# Substitutions in an antibody Fv against yeast Aim41

The target was Aim41, the mitochondrial protein of Saccharomyces cerevisiae known in full as altered inheritance of mitochondria protein 41. The site was a largely helical surface where many lysines lay among hydrophobic side chains.

Target sequence: MLSAIKNKEIALKGKSADEYSLYDMYSKLISQRKDSINEFLANKRDDLVAKEQGEMDIIKKYMDQLPVSSELDIDQNVKKLLDALKTKAGEKKVQIKEIMGEIDWKSLPTEWKTSPTAIKNSIVKQFKEIFK

Starting antibody Fv: VH: QVQLVQSGAEVKKPGASVKVSCKASGYTFTDHYMHWVRQAPGQGLEWMGYINTDSGDTKYHQNFKDRVTMTRDTSISTAYMELSRLRSDDTAVYYCARGEVPAVPDSFFEYWGQGTTVTVSS VL: DIVMSQSPSSLSASVGDRVTITCKSSQSIDDGFAEANDLAWYQQKPGKSPKLLIYWAQFLDSGVPDRFSGSGSGTDFTLTISSLQPEDFATYYCQQIYNGTTFGQGTKLEIK

Predicted complex (target, then binder):
Amino acid sequence: MLSAIKNKEIALKGKSADEYSLYDMYSKLISQRKDSINEFLANKRDDLVAKEQGEMDIIKKYMDQLPVSSELDIDQNVKKLLDALKTKAGEKKVQIKEIMGEIDWKSLPTEWKTSPTAIKNSIVKQFKEIFK
Amino acid sequence: QVQLVQSGAEVKKPGASVKVSCKASGYTFTDHYMHWVRQAPGQGLEWMGYINTDSGDTKYHQNFKDRVTMTRDTSISTAYMELSRLRSDDTAVYYCARGEVPAVPDSFFEYWGQGTTVTVSS
Amino acid sequence: DIVMSQSPSSLSASVGDRVTITCKSSQSIDDGFAEANDLAWYQQKPGKSPKLLIYWAQFLDSGVPDRFSGSGSGTDFTLTISSLQPEDFATYYCQQIYNGTTFGQGTKLEIK
């Protein structure tokens, strides 16, 4: 885990890294730890669960230092946007691909201090519940 | 109507280079990443890399990063893929494919070019 | 790279059959906090470009017949054709978009 963070920093050496690229990398590392924790719980390896949890806590600490929005803030902004789009659509059936075309990808990442990928992931996560 | 039209078939000798073009129409060219995917005869699909058509920034698969260059010309809405130091196992159909979600590099591909056959033989 | 393993590598079936094709990733492709399934399915006929069928594991692309469906999460994904038609003869590929892009090796579907 720490070596993956160092390897990412090394790979970014010699070119501009931005906080959104680091945020996306940390998000993937956390997802991998969550999957490992679930596997180790299923195999009753509490020792490995504790190790993975510790590494995940370190990654979250690094993420919190980035000048980018939290997942909660991103999800709240996306929910407001999706609620508005649902109201605009009324009873029309809306495909998630159409929602992706309605997003202002030029301005919202900067305005919301997040990556386009984080916005996309939040939309995909929330679409079914909001547009059911 | 979104359309990606690629340059024609190429026959090359080992050691040469090939540059394939992909002209886009029916959408704002700089809103979407352009990807390149190849397929050797009888084989599966192999992702080669992408270009951010707005900034020109690229990401290449490790297998190609020493030999591939992806560029674009926004004035004619055209993306290019150049593969150098060709080998016989570079014989394949080369596709451009548009990333569907605007501004997101990793995406699925609804729109593909028709493919460009590159044959590398001595 | 995330390895995408398809099974079976080929199969034959009759018109009207239910067909299931599986795709397994070497690691979870659930994208972090979003819990998104970063998987697509493509159909390819000889001499043609791939055609998108399903995106984000389960959303059917426009114009794709509803006999096609996708399911699964994490590492295990399936493409189902509920009632096979003659035009479904093709090779099918899965694609992960979680970290870069990797395609499965393909499943060739032959119709008797």
């Amino acid at each position: 885990m720490l070596s993956a963070i160092k390897n990412k920093e090394i790979a970014l050496k010699g070119k501009s890294a931005d906080e959104y690229s680091l945020y996306d990398m940390y998000s993937k590392l956390i997802s991998q730890r969550k999957d490992s924790i679930n596997e180790f719980l299923a195999n009753k390896r509490d020792d490995l669960v504790a190790k993975e949890q510790g590494e995940m806590d370190i990654i979250k600490k690094y993420m919190d230092q980035l000048p980018v929005s939290s997942e909660l803030d991103i999800d709240q902004n996306v929910k407001k946007l999706l609620d508005a789009l649902k109201t605009k659509a009324g009873e029309k059936k809306v495909q998630i691909k159409e929602i992706m075309g309605e997003i202002d990808w030029k301005s919202l990442p900067t305005e919301w201090k997040t990556s386009p990928t984080a916005i996309k992931n939040s939309i995909v996560k929330q679409f079914k519940e909001i547009f059911k | 109507q979104v359309q990606l039209v690629q340059s024609g078939a190429e026959v090359k000798k080992p050691g040469a280079s090939v540059k394939v073009s992909c002209k886009a129409s029916g959408y704002t060219f700089t809103d979407h990443y352009m990807h390149w995917v190849r397929q050797a005869p009888g084989q599966g699909l192999e992702w080669m890399g992408y270009i951010n058509t707005d900034s020109g920034d690229t990401k290449y698969h490790q297998n190609f990063k020493d030999r591939v260059t992806m560029t674009r010309d926004t004035s004619i809405s055209t993306a290019y893929m150049e593969l150098s130091r060709l080998r016989s196992d570079d014989t394949a159909v080369y596709y451009c494919a548009r990333g569907e979600v605007p501004a997101v590099p990793d995406s699925f591909f609804e729109y593909w070019g028709q493919g460009t056959t590159v044959t590398v033989s001595s | 790279d995330i390895v995408m393993s398809q099974s079976p590598s080929s199969l034959s079936a009759s018109v009207g059959d239910r067909v299931t094709i599986t795709c397994k990733s070497s690691q979870s492709i659930d994208d972090g906090f979003a819990e998104a399934n970063d998987l697509a399915w493509y159909q390819q006929k000889p001499g043609k470009s791939p055609k998108l069928l399903i995106y984000w594991a389960q959303f059917l692309d426009s114009g794709v017949p509803d006999r096609f469906s996708g399911s699964g999460s994490g590492t295990d994904f399936t493409l189902t054709i509920s009632s096979l038609q003659p035009e479904d003869f093709a090779t099918y590929y899965c694609q992960q978009i979680y970290n870069g892009t990797t395609f499965g090796q393909g499943t060739k579907l032959e119709i008797k």

Binder residues are marked HC (heavy chain) or LC (light chain), and unmarked residues belong to the target. Numbering runs sequentially along each chain, without an antibody scheme. Every structure and every verdict on binding here came from computation, not experiment.

## Round 1: HC His101, LC Gln34 and LC Trp59

This variant had histidine in place of HC Val101, glutamine in place of LC Ala34 and tryptophan in place of LC Phe59. The valine had rested on Met100 and Trp105, the alanine on Asn121, and the phenylalanine on Ile96, Phe127 and Lys128.

In prediction, the variant looked like a far worse binder than the starting design, which remained the working design. It could not be placed reliably on the target. All three side chains had grown, so crowding was plausible, but no single substitution could be blamed.

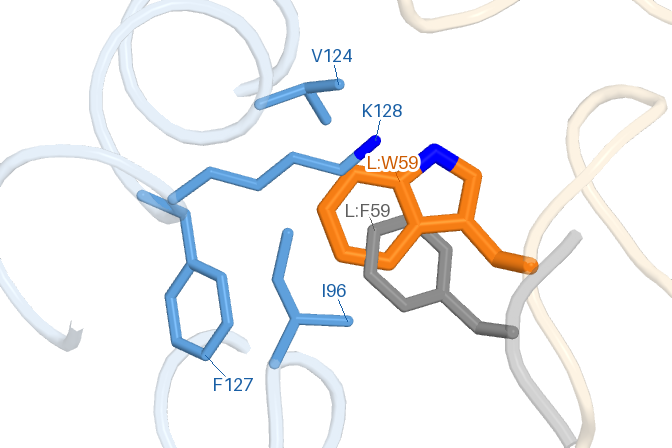
Tryptophan in place of LC Phe59 near Ile96, Phe127 and Lys128, with the old side chain gray, the new one orange and target residues blue. Dashes in these pictures mark polar contacts in a single prediction; the text counts only contacts that most of the models share.

## Round 2: HC Phe104

Phenylalanine went in place of HC Val104, a CDR-H3 residue lying against Pro116 and Lys120.

This left the predicted hold on the target about as it was, and the valine stayed. The ring additionally reached Trp105 and Thr117, but HC Val101 lost Trp105 and HC Asp31 lost its salt bridge to Lys106. Gains and losses may have cancelled.

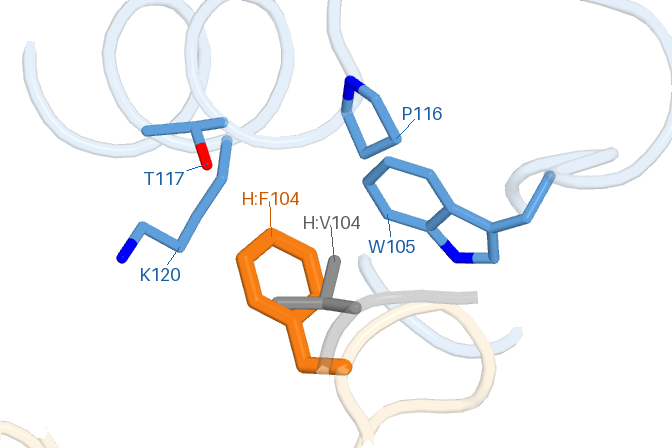
Phenylalanine in place of HC Val104, with Trp105, Pro116, Thr117 and Lys120.

## Round 3: LC Asp33, LC Ala38 and LC His59

This round put aspartate in place of LC Phe33, alanine in place of LC Asp38 and histidine in place of LC Phe59. LC Phe33 had touched Ser27, Ile30, Met63 and Glu71, its backbone bonding to Lys125. LC Asp38 had paired with Lys120, and LC Phe59 had covered Ile96, Phe127 and Lys128.

With these in place, the modelled binder appeared to match the working design, and none was kept. The aspartate touched only Lys125, the histidine only Phe127, and the alanine nothing consistently. A new salt bridge from HC Asp57 to Lys15 may have compensated, though the contacts did not fully explain the tie.

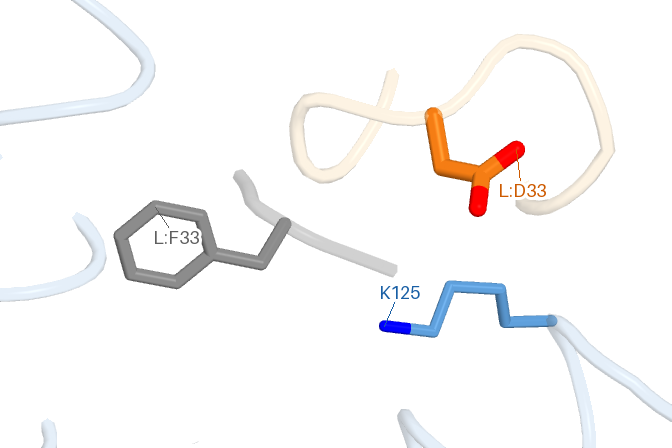
Aspartate in place of LC Phe33 beside Lys125, with the old binder laid onto the new pose.

## Round 4: LC Ser34

Serine went in place of LC Ala34, which had sat against Asn121 from CDR-L1.

The computed bond with the target was slightly stronger than in the working design, and the serine was carried forward. It lay against Val124 and Lys125, suggesting that a small polar residue fitted this stretch of helix a little better.

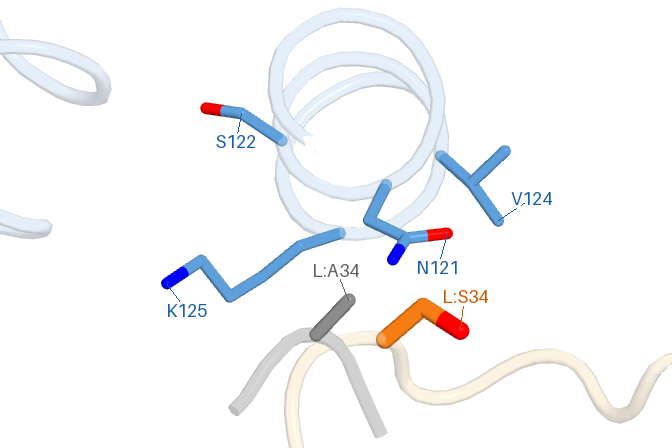
Serine in place of LC Ala34, with Asn121, Val124 and Lys125.

## Round 5: HC Leu100, HC Asp110 and LC Asn33

The substitutions were leucine in place of HC Glu100, aspartate in place of HC Glu110 and asparagine in place of LC Phe33. HC Glu100 had only grazed Lys97, HC Glu110 had formed a salt bridge with it, and LC Phe33 had rested on Ser27 and Glu71.

Predicted binding surpassed that of the working design, and all three were adopted. Both new HC residues packed against Lys97, with the aspartate preserving the salt bridge, while the asparagine hydrogen-bonded to the Val124 backbone. Lysine has a hydrocarbon stem and a charged tip, so a leucine and an acid may have suited it together. Individual contributions could not be separated.

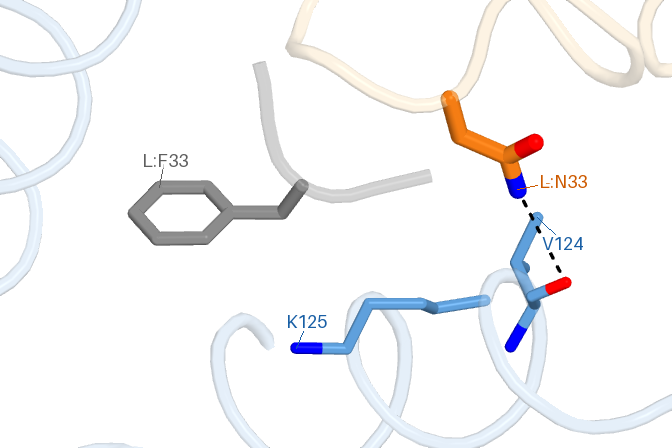
Asparagine in place of LC Phe33 near Val124 and Lys125, with the old binder laid onto the new pose.

## Round 6: HC Val102, HC His104 and LC Tyr62

This variant carried valine in place of HC Pro102, histidine in place of HC Val104 and tyrosine in place of LC Ser62. The proline had touched Met100 and Trp105, HC Val104 had touched Pro116 and Lys120, and the serine had hydrogen-bonded to Gln95.

Against the working design, the combination was predicted to lose heavily on binding, and it was dropped. The binder shifted: HC Val102 met Gly101, HC His104 met Trp105, and HC Val101 and HC Ala103 both left Trp105. The tyrosine engaged Gln95, Lys97 and Glu98. Losing proline's rigidity may have unsettled CDR-H3, although that substitution was never tested alone.

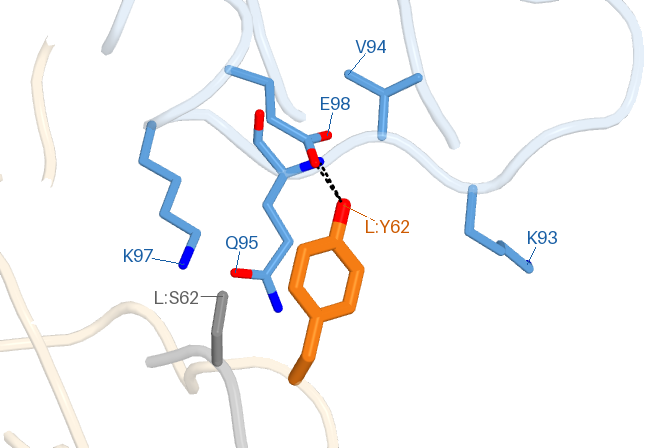
Tyrosine in place of LC Ser62, with Gln95, Lys97 and Glu98.

## Round 7: HC Tyr100

Tyrosine went in place of HC Leu100, which had lain against Lys97.

The modelled variant looked like a worse binder than the working design, so leucine stayed. Tyrosine kept the contact and added a hydrogen bond to the Lys97 backbone, but LC Tyr55 lost its own bond to that backbone. HC Pro102 also left Met100, and HC Ala103 left Trp105. The larger ring probably displaced its neighbours.

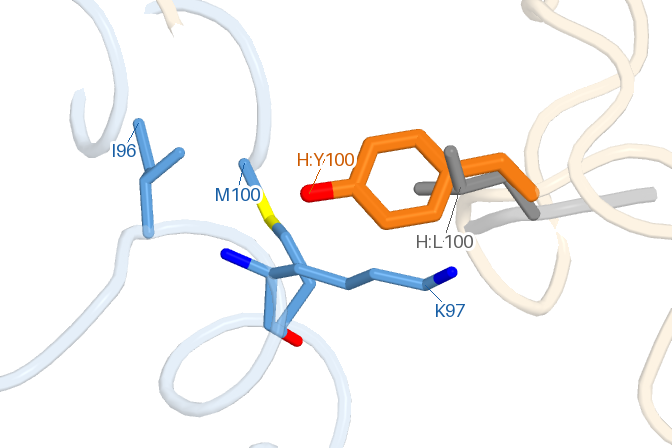
Tyrosine in place of HC Leu100, with Ile96, Lys97 and Met100.

## Round 8: LC Val56

Valine went in place of LC Trp56, whose ring had spanned Ile96, Met100, Lys120 and Val124 from CDR-L2.

This left the predicted hold far looser than in the working design, and tryptophan was retained. Valine reached only Val124, and HC Pro102 came away from Met100. A short, branched side chain seemed a poor match for this broad patch.

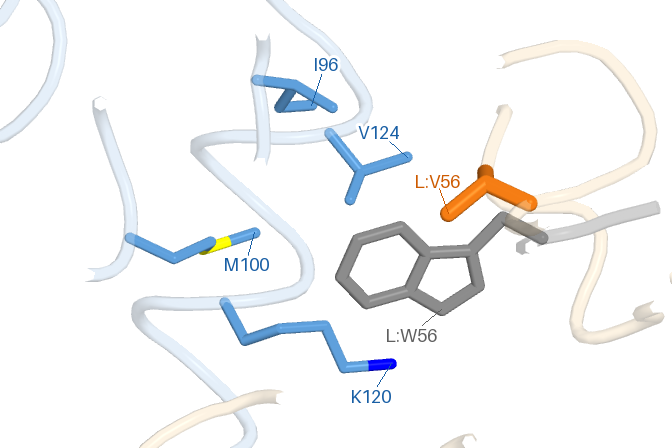
Valine in place of LC Trp56, with Ile96, Met100, Lys120 and Val124.

## Round 9: LC Tyr30

Tyrosine went in place of LC Asp30, a CDR-L1 residue that had just brushed Ser31 and Asp35.

With it in place, the binder was predicted to outbind the working design, and the substitution was kept. The tyrosine itself hardly reached Asp35, but the LC Gly32 backbone gained a hydrogen bond to Ser31, and LC Asn33 gained bonds to Ser27. Removing a negative charge near Asp35 may have let the loop settle closer.

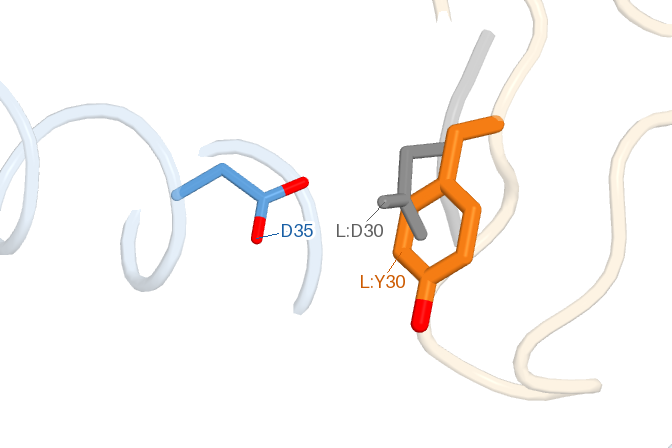
Tyrosine in place of LC Asp30, beside Asp35.

## Round 10: HC Phe103

Phenylalanine went in place of HC Ala103, which had nestled against Trp105 and Pro116.

The computed bond was slightly weaker than in the working design, so alanine stayed. The ring kept both contacts and added Lys106, but that lysine lost its salt bridges to HC Asp31 and HC Asp54. The extra packing apparently did not repay the lost charge pairs.

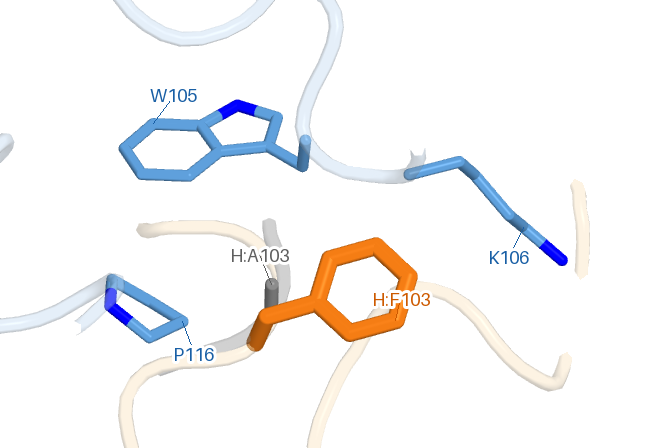
Phenylalanine in place of HC Ala103, with Trp105, Lys106 and Pro116.

## Round 11: LC Glu61

Glutamate went in place of LC Asp61, a CDR-L2 salt-bridge partner of Lys97.

Predicted binding resembled that of the working design, which kept its aspartate. The longer acid preserved the bridge, while LC Ser62 lost its hydrogen bond to Gln95. Charge seemed to matter more here than length.

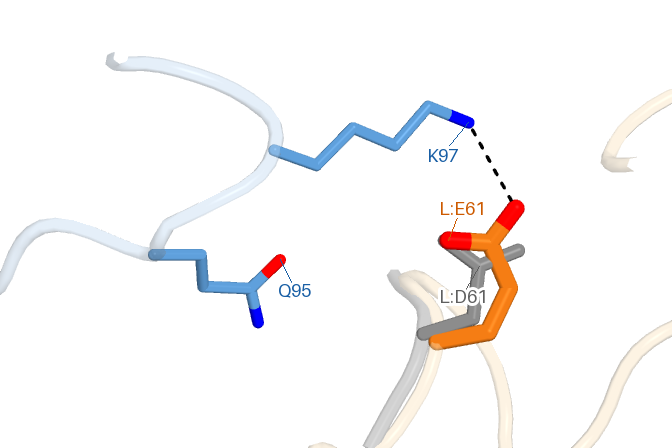
Glutamate in place of LC Asp61, with Gln95 and Lys97.

## Round 12: LC Tyr59

Tyrosine went in place of LC Phe59, which had covered Ile96, Phe127 and Lys128.

Against the working design, this was a likely tie in computed binding, and it was not adopted. The ring still met Ile96 and Phe127, though no longer Lys128. The added hydroxyl found no target partner and presumably contributed little.

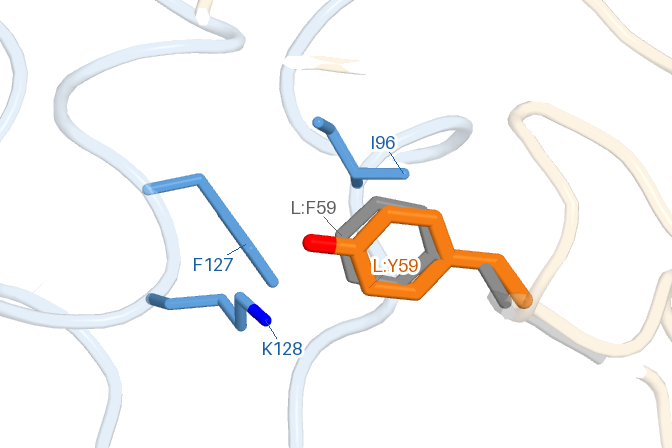
Tyrosine in place of LC Phe59, with Ile96, Phe127 and Lys128.

## Round 13: HC Thr104, HC Gly106 and LC Lys35

This round combined threonine in place of HC Val104, glycine in place of HC Asp106 and lysine in place of LC Glu35. The valine had touched Pro116 and Lys120, the aspartate had made no lasting target contact, and the glutamate had rested on Lys125.

In prediction, the variant looked neither better nor worse than the working design, which stood unchanged. Threonine kept only Pro116, glycine stayed clear of the target, and lysine still lay against Lys125. LC Asp31 gained a salt bridge to Lys28. These positions seemed tolerant, although opposing effects could have cancelled.

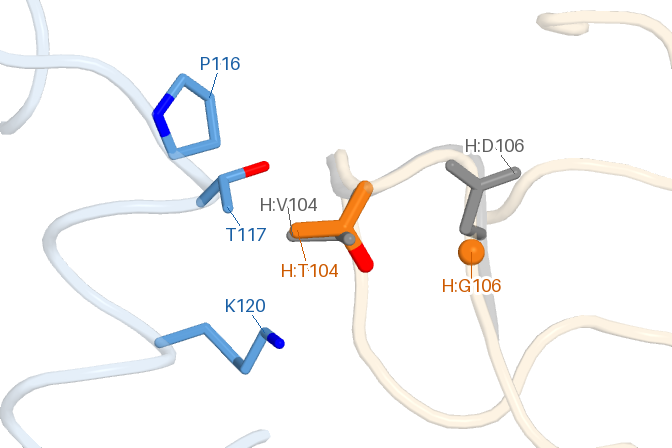
Threonine in place of HC Val104 and glycine in place of HC Asp106, with Pro116, Thr117 and Lys120.

## Round 14: LC His56

Histidine went in place of LC Trp56, which still lay across Ile96, Met100, Lys120 and Val124.

This left the predicted hold about as it was, and the working design kept tryptophan. Histidine touched only Val124, just as valine had in round 8, so those contacts did not explain the different outcomes. A flat aromatic ring may have preserved the local shape, though the working design had also changed between the rounds.

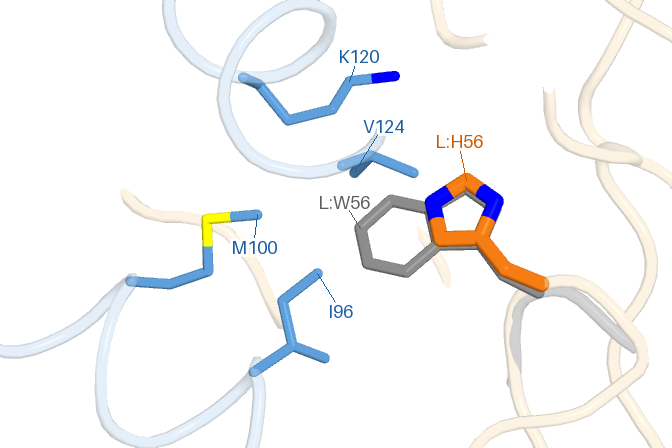
Histidine in place of LC Trp56, with Ile96, Met100, Lys120 and Val124.

## Round 15: HC Phe103, HC Thr104 and LC Tyr59

This variant had phenylalanine in place of HC Ala103, threonine in place of HC Val104 and tyrosine in place of LC Phe59. The old HC pair had covered Trp105, Pro116 and Lys120, and the old LC ring Ile96, Phe127 and Lys128.

With these in place, the modelled binder appeared to underperform the working design slightly, and none was kept. Phenylalanine added Lys106, threonine gave up Lys120, and tyrosine gave up Lys128. Both salt bridges to Lys106 vanished as in round 10, making HC Phe103 the likeliest cause.

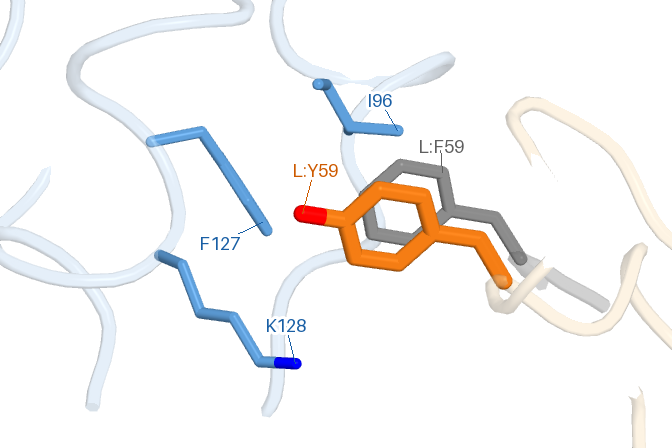
Tyrosine in place of LC Phe59, near Ile96, Phe127 and Lys128.

## Round 16: LC Tyr32

Tyrosine went in place of LC Gly32, a CDR-L1 residue whose backbone had hydrogen-bonded to Ser31.

The predicted bond with the target was stronger than in the working design, and the substitution was adopted. Tyrosine kept the backbone bond and packed along Ser31, Lys34 and Asp35. LC Ser28 regained its hydrogen bond to Asp35, and LC Asp31 paired with Lys28. The ring probably covered helix surface that glycine had left bare.

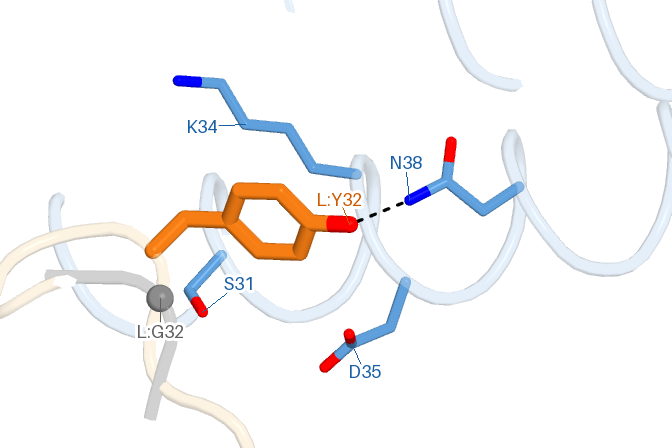
Tyrosine in place of LC Gly32, with Ser31, Lys34, Asp35 and Asn38.

## The final design and the target's preferences

The best design came from round 16 and was predicted to bind far better than the start. It carried HC Leu100, HC Asp110, LC Tyr30, LC Tyr32, LC Asn33 and LC Ser34.

Final sequence: VH: QVQLVQSGAEVKKPGASVKVSCKASGYTFTDHYMHWVRQAPGQGLEWMGYINTDSGDTKYHQNFKDRVTMTRDTSISTAYMELSRLRSDDTAVYYCARGLVPAVPDSFFDYWGQGTTVTVSS VL: DIVMSQSPSSLSASVGDRVTITCKSSQSIYDYNSEANDLAWYQQKPGKSPKLLIYWAQFLDSGVPDRFSGSGSGTDFTLTISSLQPEDFATYYCQQIYNGTTFGQGTKLEIK

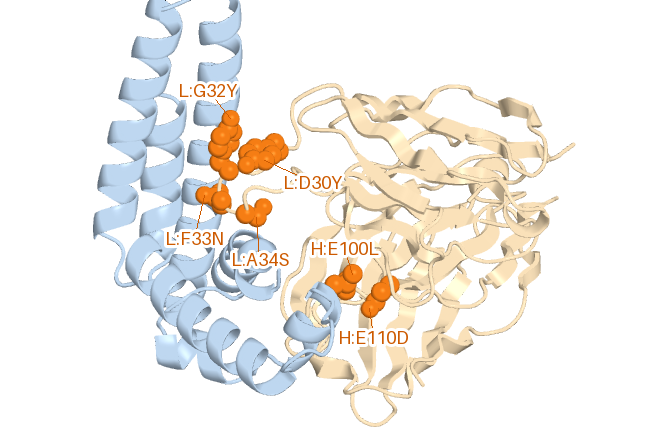
The final complex, with the target pale blue, the binder pale orange and side chains that differ from the start as orange spheres.

The predictions favored a compact hydrophobic CDR-H3, from HC Leu100 to HC Val104, spread over Lys97, Met100, Trp105, Pro116 and Lys120. Beside it, they favored aromatic rings at LC positions 56 and 59, facing Ile96, Val124 and Phe127. Acids met the flanking lysines, with HC Asp110 and LC Asp61 at Lys97, and HC Asp31 and HC Asp54 at Lys106. In CDR-L1, the preferred arrangement had an uncharged residue at position 30, a ring at 32, and small polar residues at 33 and 34.

The predictions argued against valine at LC position 56, against large rings at HC positions 100 and 103 and, less certainly, against replacing HC Val101 or HC Pro102. They favored added bulk where it covered open surface, and disfavored it where neighbouring residues lost their grip on the target.